Designing a Nanobody Against a GCN5 Family Acetyltransferase: Reasoning Through Mutations

The target is a GCN5 family acetyltransferase from Micrococcales, possibly one domain of a longer protein. Enzymes of this family transfer an acetyl group from acetyl-coenzyme A to an amine.

Target sequence: MTFAPMPDQLATERFLLTRERATDADWLAELFTTRGTGVVTPAMAQERIAGMHALTRDHGIGAYVLRPRDGGPPAGYAAIVVGRGTVEEPELAYELLPEARGRGYATEAARCVLGAAFATGRERIWATVRTWNTPSLRVLEKLGGFRVDRETTDDDGVVRWHVREERTVSP

The binder is a nanobody, whose three CDR loops make the contacts. Its residues are numbered sequentially along the chain, not by an antibody scheme.

Starting binder sequence: EVQLVESGGGLVQAGGSLRLFCAASGFSLSYFAMAWLRQAPGKRREWVALIFIGGTAYYADSVKDRFTISRDNAKNTVSLQMNSLKPEDTAIYFCARTFGDEYVLWGQGTQVTVSS

Computed backbone of the complex, before any changes:
């Protein structure tokens, strides 16, 4: 491992960004079920939390829960994960509970997480998004700096591969 | 290079058994939930089984109690034990690496044919 780890906590204007905990399993299961691909149980969510903990332990990346500073319920997550990428060139991912959407929360959290990801020393961060997923594509537009590298097609449609490169070029 | 390679397919009589293997290279599968899917001729690809990093497994109703998914992290493999095979199990079987509720890396597949 040649990269610095991401911090265990981050903060934005409206959120404390913390690692996933066992107590997040119930709302994470609800979030994953809203994707419409089947029921996700709290036990399945616990397995995903364990996977994120292992990724963080071994590679210093992983998921952050959006915990409102005002003490409200979790709003979703923003993460640096392997996804379709690699540990060296990982992916930005984010997903909000339905009641938290449309308020700029994903952009706010993703900007903070993305900055922390580049601070590890990584030079490339990916985001692979289905072309029908307009809200996620809009977040990438607002973040800026992503270019479309390619599109791939499978039985479920088209995946657009976005990449952001962070090289400091000093004048 | 990152890839998954399935093996162990073949022709088997109804009621018989078969064991499929999926070998991962270029990454450690110990960090991923892994799945088996299948595609019968003229049909859409359907989920068969899922195994989480801790070894907990889930199955489609059509194969529950007949199929067993397992993982060997030391050998970087996932396997599918298929018992009490039926003609409707005839398909190309694919191993896949998951990302959330999506399948993001696939093998080439291995043909399983179950004769009457």
């Amino acid at each position: 491992m040649t990269f610095a780890p991401m911090p265990d906590q981050l903060a934005t204007e409206r959120f404390l960004l913390t690692r996933e905990r066992a107590t997040d399993a119930d709302w994470l299961a609800e979030l994953f079920t809203t994707r419409g691909t089947g029921v996700v149980t709290p036990a399945m969510a616990q397995e995903r939390i364990a996977g994120m903990h292992a990724l963080t332990r071994d590679h210093g990346i992983g998921a952050y829960v959006l915990r409102p500073r005002d003490g409200g319920p979790p709003a979703g997550y923003a993460a640096i994960v392997v996804g379709r990428g690699t540990v060296e060139e990982p992916e930005l991912a984010y997903e909000l509970l339905p009641e938290a959407r449309g308020r700029g929360y994903a952009t706010e959290a993703a900007r903070c997480v993305l900055g922390a990801a580049f601070a590890t020393g990584r030079e490339r961060i990916w985001a692979t998004v289905r072309t029908w997923n307009t809200p996620s594509l809009r977040v990438l537009e607002k973040l800026g700096g992503f270019r479309v590298d390619r599109e791939t097609t499978d039985d479920d449609g088209v995946v657009r591969w976005h990449v952001r490169e962070e090289r400091t070029v000093s004048p | 290079e990152v890839q998954l390679v399935e093996s162990g397919g073949g022709l088997v009589q109804a009621g018989g058994s078969l064991r499929l293997f999926c070998a991962a290279s270029g990454f450690s599968l110990s960090y991923f939930a892994m799945a088996w899917l299948r595609q019968a001729p003229g049909k859409r690809r359907e989920w068969v089984a899922l195994i989480f990093i801790g070894g907990t497994a889930y199955y489609a109703d059509s194969v529950k109690d007949r199929f067993t998914i397992s993982r060997d992290n030391a050998k970087n493999t996932v396997s599918l034990q298929m018992n009490s095979l039926k003609p409707e199990d005839t398909a190309i079987y694919f191993c896949a690496r998951t990302f959330g509720d999506e399948y993001v890396l696939w093998g080439q597949g291995t043909q399983v044919t179950v004769s009457s």

All structures and binding outcomes here are computed predictions; none has been measured.

The site on the target combines several surfaces. One helical stretch offers Met44, Glu47, Ala50 and Gly51, and another offers Leu55, Arg57, Asp58 and His59. Strands supply Val81, Glu91, Ala93 and Glu95, while Arg35, Thr37, Arg84 and Arg130 bring positive charge and polarity. In the starting model, the binder's CDR1 reaches Asp58 and Val82, CDR2 lies against Met44 and Glu47, and CDR3 covers the strands and the arginines. Each candidate below changes the working design, meaning the best design so far.

1. Is the binder predicted to bind worse than the working design after G54D? Yes, it is predicted to bind worse, so the working design stays as it is. Position 54 is in CDR2, where the binder's Gly54 only grazes the target's Glu47. With Asp54, the model no longer settles on a reliable placement for this residue. A likely reason is charge: the mutation brings an acidic side chain toward an acidic target residue.

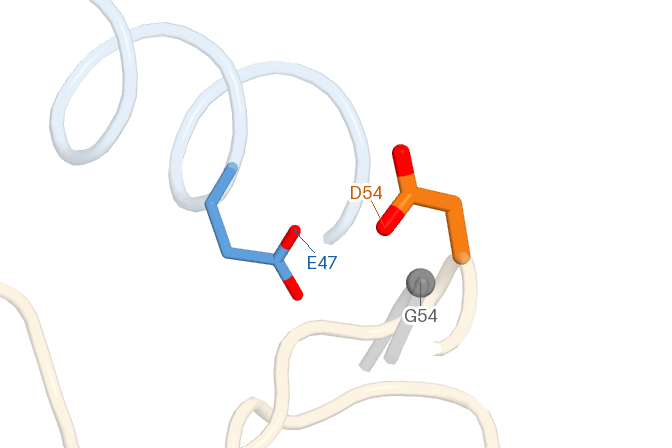
Close-up of G54D near the target's Glu47, with the old side chain in gray, the new one in orange and the target's residues in blue. Dashes in these pictures mark polar contacts in a single prediction; the discussion ignores those that don't recur across predictions.

2. Can you tell whether R97K and E102D, made together in CDR3, improve or worsen predicted binding? They worsen it, and neither is kept. In the working design, the side chain of Arg97 hydrogen-bonds to the backbone of the target's Gly83, and Glu102 forms salt bridges with Arg84 and Arg130. Neither replacement is placed with confidence. Both mutations preserve charge, so charge alone does not seem to be enough; the shorter reach of Asp102 may contribute. The pair cannot show which change matters more.

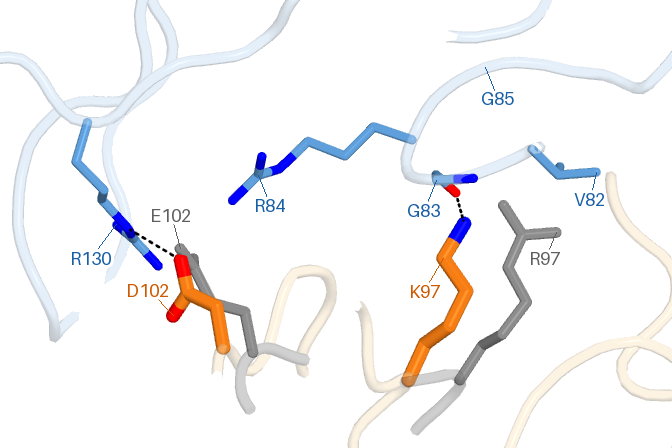
Close-up of R97K and E102D beside the target's Gly83, Arg84 and Arg130.

3. Would Y58L in CDR2 and G100K in CDR3 disrupt the predicted binding? No, they are predicted to enhance it, and this candidate becomes the working design. Leu58 still packs against the target's Met44, as Tyr58 does. Gly100 hardly meets Arg35 and Arg48, whereas Lys100 packs against Arg35 and Glu95. The binder's Tyr31 also gains contact with Leu55. Lysine's positive charge plausibly suits Glu95, although Arg35 is a less natural neighbor. The gain belongs to the pair, since neither mutation is tested alone.

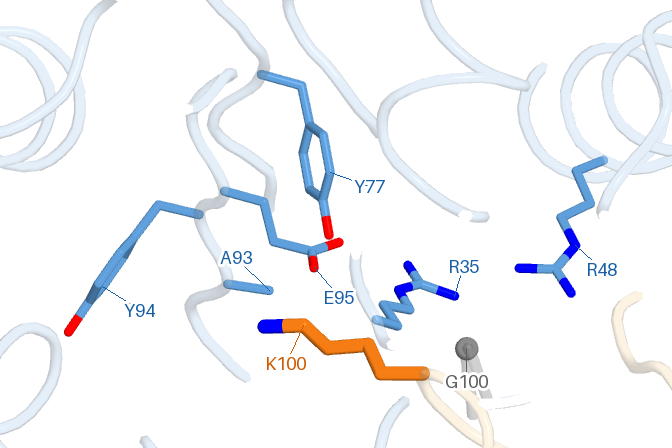
Close-up of G100K near the target's Arg35, Arg48 and Glu95.

4. Hypothetically, would F52P in CDR2 together with F99G in CDR3 make the binder better or worse in the prediction? Much worse, and the working design is unchanged. Phe52 packs on the target's Met44, while Phe99 covers Val81, Gly83, Glu91 and Ala93. Pro52 and Gly99 both lack a dependable modelled position. Two aromatic side chains disappear at once, which probably strips away much of the packing surface. How the damage divides between them remains open.

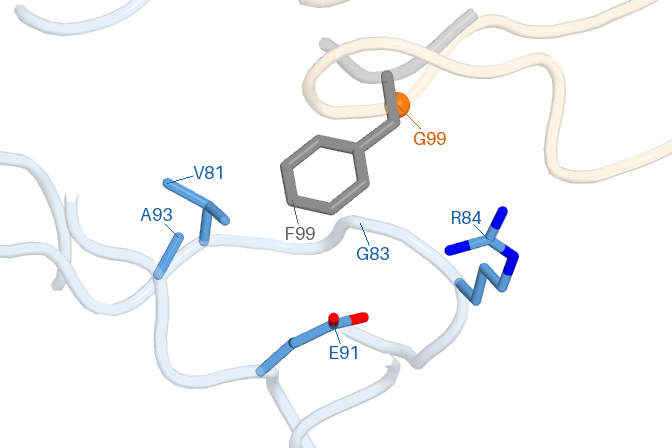
Close-up of F99G, laid onto the earlier design's pose, near the target's Val81, Gly83, Glu91 and Ala93.

5. If the binder carried S30K in CDR1 and G54L in CDR2, would its predicted binding get stronger? Yes, it would get stronger, and both mutations enter the working design. Ser30 has no lasting contact with the target; Lys30 forms a salt bridge with Asp58, despite sitting near the like-charged Arg57. Leu54 keeps the backbone hydrogen bond that Gly54 makes to Glu47 and adds packing on Glu47 and Ala50. Meanwhile Leu58 loses Met44 and Lys100 loses Glu95. The added charge pairing and larger side chain may outweigh those losses, but their separate effects are unknown.

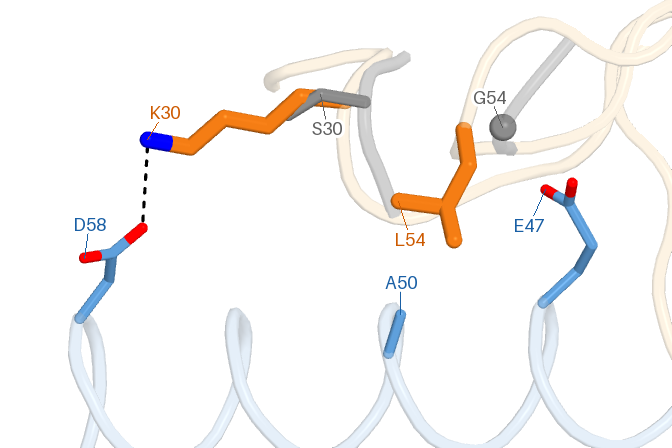
Close-up of S30K and G54L near the target's Glu47, Ala50 and Asp58.

6. Is the binder predicted to be worse than the working design after L54V in CDR2 and F99I in CDR3? Yes, far worse, so neither mutation is carried forward. Leu54 contributes a backbone hydrogen bond to Glu47 and packing on Glu47 and Ala50. Phe99 packs on Val81, Gly83 and Glu91. The model cannot place either replacement with confidence. Both new residues are still hydrophobic, so greasiness by itself does not appear sufficient; Val54 is smaller, and Ile99 has no aromatic ring. This candidate does not separate the two effects.

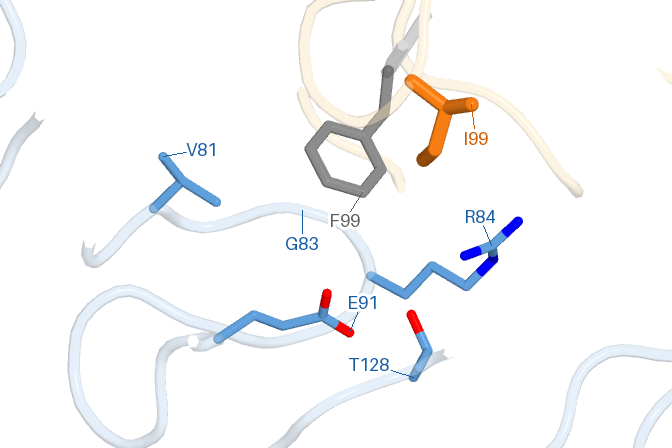
Close-up of F99I near the target's Val81, Gly83 and Glu91.

7. Can you tell whether I53F in CDR2 and F99Y in CDR3 improve or worsen the predicted binding? Neither; the combination looks neutral, and the working design stays in place. Phe53 retains the backbone hydrogen bond to Glu47 and the packing on Gly51, while also touching Glu47 and Arg48. Tyr99 keeps Val81 and Gly83 but exchanges Glu91 for Arg84. Tyrosine preserves the aromatic ring, which may be why position 99 tolerates it here. A small benefit from one mutation could still be hiding a small cost from the other.

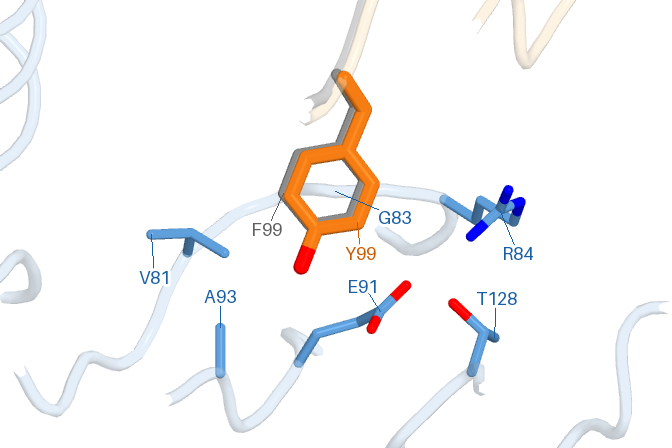
Close-up of F99Y near the target's Val81, Gly83, Arg84 and Glu91.

8. Would T56P in CDR2 disrupt the predicted binding? Yes, severely, and Thr56 stays in the working design. Thr56 hydrogen-bonds to the target's Glu47. Pro56 retains only a marginal contact with that residue, and the hydrogen bond is gone. Proline has no side-chain hydroxyl, so the lost polarity offers a reasonable explanation. As the only mutation here, T56P accounts for the whole predicted drop.

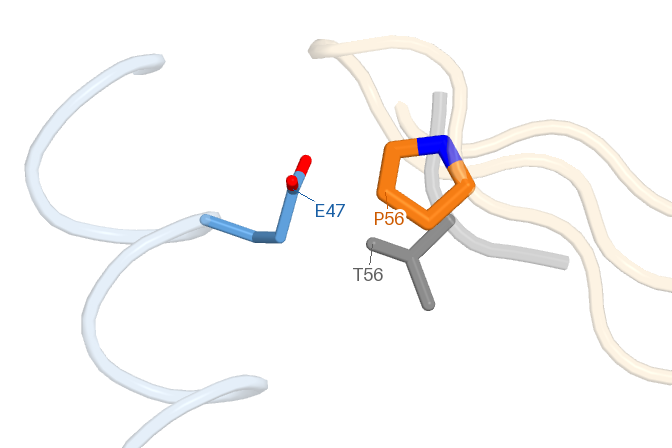
Close-up of T56P near the target's Glu47.

9. Hypothetically, would L54P in CDR2 make this binder better or worse at binding in the model? Much worse, so the working design keeps Leu54. That leucine joins a backbone hydrogen bond to Glu47 with side-chain packing on Glu47 and Ala50. Pro54 has no trustworthy placement in the model. Proline is both smaller than leucine and more rigid, which may suit this close-packed part of CDR2 poorly.

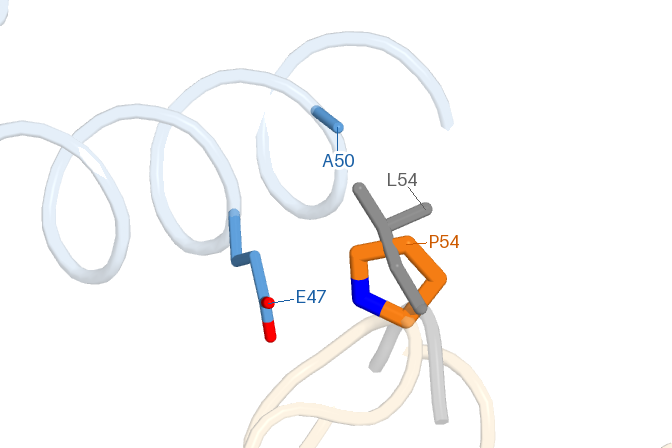
Close-up of L54P near the target's Glu47 and Ala50.

10. If the binder carried F52N in CDR2 and E102S in CDR3, would its predicted binding get stronger? No, it would weaken greatly, and the working design is retained. Phe52 packs on Met44 and Glu47. Glu102 makes salt bridges with Arg84 and Arg130, although the acidic Asp154 is also nearby. The modelled positions of Asn52 and Ser102 are both unreliable. One mutation removes an aromatic ring and the other a negative charge facing two arginines, so either loss could contribute.

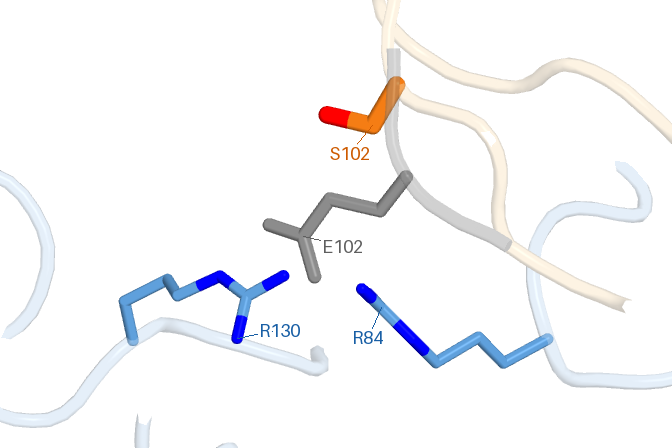
Close-up of E102S near the target's Arg84 and Arg130.

11. Is the binder predicted to bind worse than the working design after K30N in CDR1 and L54F in CDR2? Yes, it is predicted to be worse, and the earlier residues remain. Asn30 finds no stable partner, so Lys30's salt bridge with Asp58 is lost, along with its proximity to Arg57. Phe54 keeps the backbone hydrogen bond to Glu47 and the packing on Glu47 and Ala50. Elsewhere, Leu58 regains Met44 and Lys100 regains Glu95, but Ile53 loses Gly51. The missing positive charge at position 30 is a plausible cause, though L54F cannot be cleared of blame.

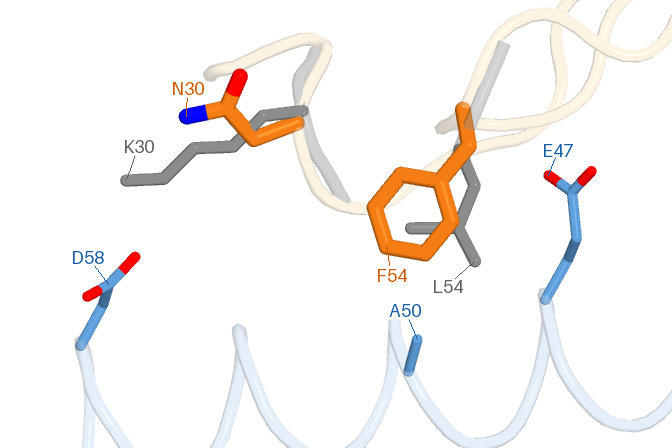
Close-up of K30N and L54F near the target's Glu47, Ala50 and Asp58.

12. Can you tell whether F99A in CDR3 improves or worsens the predicted binding? It worsens it dramatically, so Phe99 stays. Phe99 packs on Val81, Gly83 and Glu91, while Ala99 reaches only Gly83. Alanine's small side chain probably leaves much of this surface uncovered. With no second mutation present, the predicted loss can be assigned to position 99.

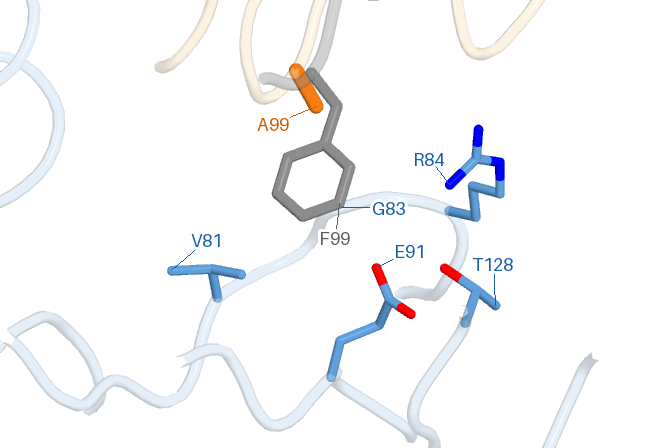
Close-up of F99A near the target's Val81, Gly83 and Glu91.

13. Would D101Y in CDR3 disrupt the predicted binding? Yes, very strongly, and the working design keeps Asp101. This residue forms a salt bridge with the target's Arg35, hydrogen-bonds to Thr37 and packs against it. Tyr101 cannot be placed reliably. The mutation replaces a small, negatively charged side chain with a large, uncharged one, so losing the charge pairing with Arg35 is a likely part of the problem.

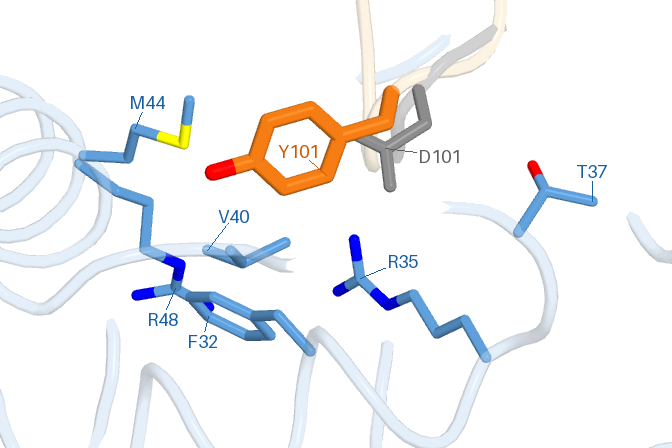
Close-up of D101Y near the target's Arg35 and Thr37.

14. Hypothetically, would R97N in CDR3 make the binder better or worse in the prediction? Worse, so Arg97 is retained. Its side chain hydrogen-bonds to the backbone of the target's Gly83, whereas Asn97 holds no steady contact. Asparagine is polar but much shorter than arginine, and probably cannot do the same job from this position.

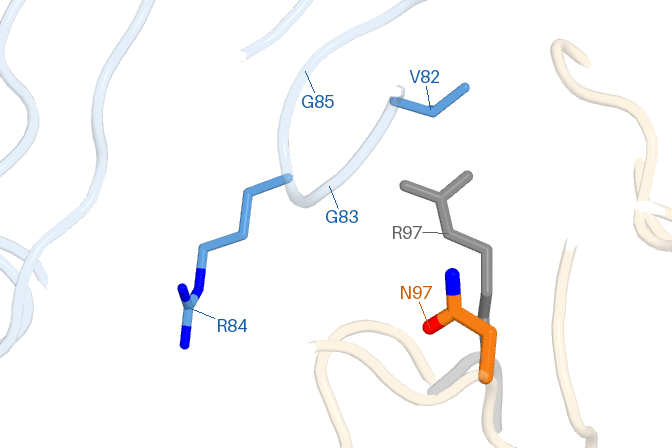
Close-up of R97N near the target's Gly83, Arg84 and Gly85.

15. If the binder carried I53V in CDR2, would its predicted binding get stronger? Yes, much stronger, and Val53 joins the working design. The backbone hydrogen bond to Glu47 and the packing on Gly51 both persist, while Val53 also packs on Ala50. Valine's slightly smaller side chain may fit better beside these small helix residues. Still, the change in contacts is modest and does not fully explain so large a predicted gain.

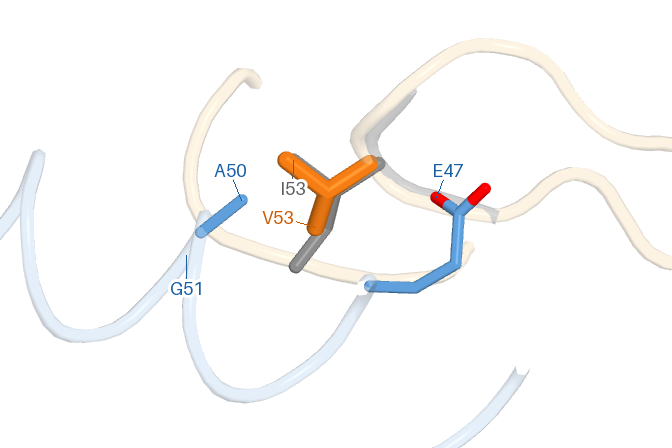
Close-up of I53V near the target's Glu47, Ala50 and Gly51.

16. Is the binder predicted to be worse than the working design after F52V in CDR2 and D101E in CDR3? Yes, far worse, and both original residues stay. Phe52 packs on Met44 and Glu47; Asp101 pairs with Arg35 and hydrogen-bonds to Thr37, which it also packs against. Neither Val52 nor Glu101 has a dependable modelled position. Val52 lacks an aromatic ring, and Glu101 keeps the negative charge on a longer side chain. Either change in size could matter, but the pair leaves their shares unresolved.

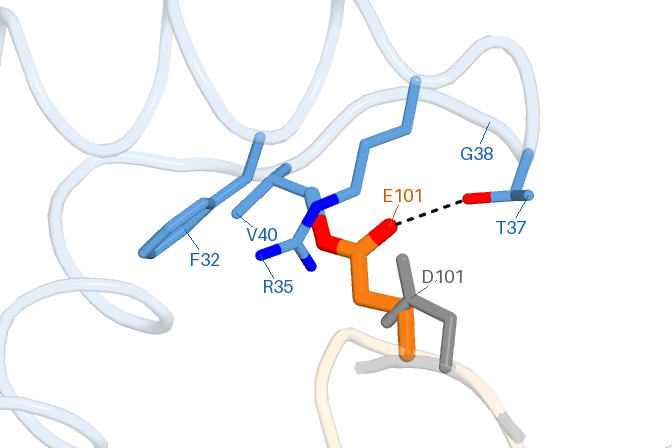
Close-up of D101E near the target's Arg35 and Thr37.

17. Can you tell whether F99I in CDR3, as the only mutation, improves or worsens the predicted binding? It worsens it severely, so Phe99 remains. The packing on Val81, Gly83 and Glu91 gives way to an uncertain placement for Ile99. Isoleucine is hydrophobic and fairly large but not aromatic, which suggests that the ring itself matters. This result also shows that F99I can be very costly without a change at position 54.

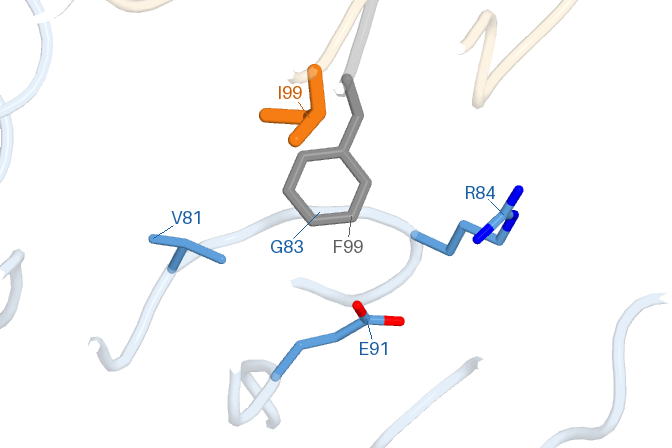
Close-up of F99I as a single mutation near the target's Val81, Gly83, Arg84 and Glu91.

18. Would F32M in CDR1 and E102R in CDR3 disrupt the predicted binding? Yes, drastically, and neither is adopted. Met32 still packs on Val82, as Phe32 does. Arg102 gives up the salt bridges with Arg84 and Arg130 and now lies near Arg130 with the same charge. It gains a salt bridge with Asp156 and packing on Asp156 and Thr37, while Phe99 gains Arg84. The reversed charge at position 102 is the likelier source of trouble, though F32M is not tested separately.

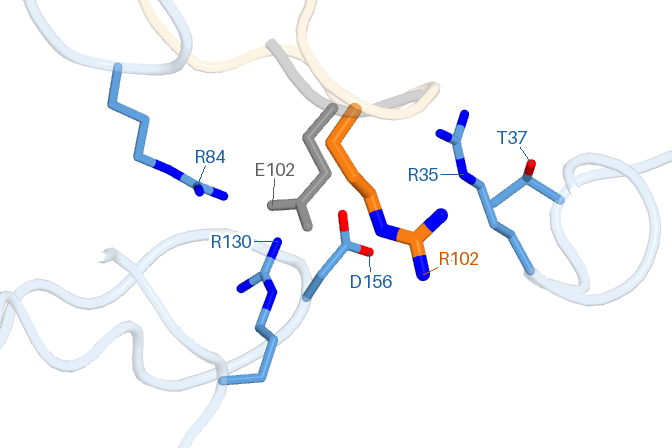
Close-up of E102R near the target's Arg84, Arg130 and Asp156.

The best design overall is the one reached with I53V. It also carries S30K, G54L, Y58L and G100K, and its predicted binding is far stronger than that of the starting binder.

Final binder sequence: EVQLVESGGGLVQAGGSLRLFCAASGFSLKYFAMAWLRQAPGKRREWVALIFVLGTALYADSVKDRFTISRDNAKNTVSLQMNSLKPEDTAIYFCARTFKDEYVLWGQGTQVTVSS

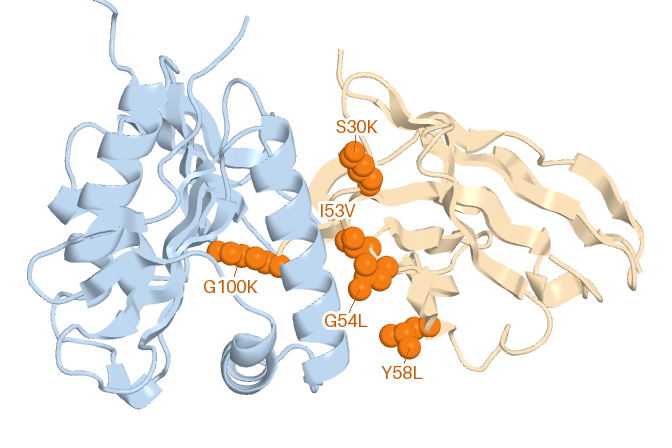
The whole final complex, with the target in pale blue, the binder in pale orange and the side chains that differ from the start as orange spheres.

What does this target want from a binder? The predictions favor an aromatic side chain at position 99, against Val81, Gly83 and Glu91. Phenylalanine serves well and tyrosine appears tolerable, while alanine and isoleucine are each very costly alone. Nearby, they favor Arg97, whose side chain reaches the backbone of Gly83; asparagine is worse there, and lysine does poorly alongside E102D.

Negative charge suits the arginines. Asp101 faces Arg35 and Thr37, and tyrosine is a poor substitute. Even glutamate fares badly, though only in company with F52V. Glu102 faces Arg84 and Arg130, and shortening it, removing its charge or reversing that charge always accompanies weaker predicted binding, but never as a lone mutation.

In CDR2, the predictions favor Thr56 for its hydrogen bond to Glu47 and Leu54 for packing on Glu47 and Ala50. Proline is best avoided at both positions, as is aspartate at 54. Val53 is strongly favored beside Ala50 and Gly51. Phe52 looks valuable against Met44 and Glu47, but each replacement is tested with another mutation, so its own weight is uncertain.

Lys30, near Asp58, and Lys100, near Arg35 and Glu95, belong to improved pairs, as do Leu54 and Leu58. They are sensible choices to keep, with their individual contributions still unsettled.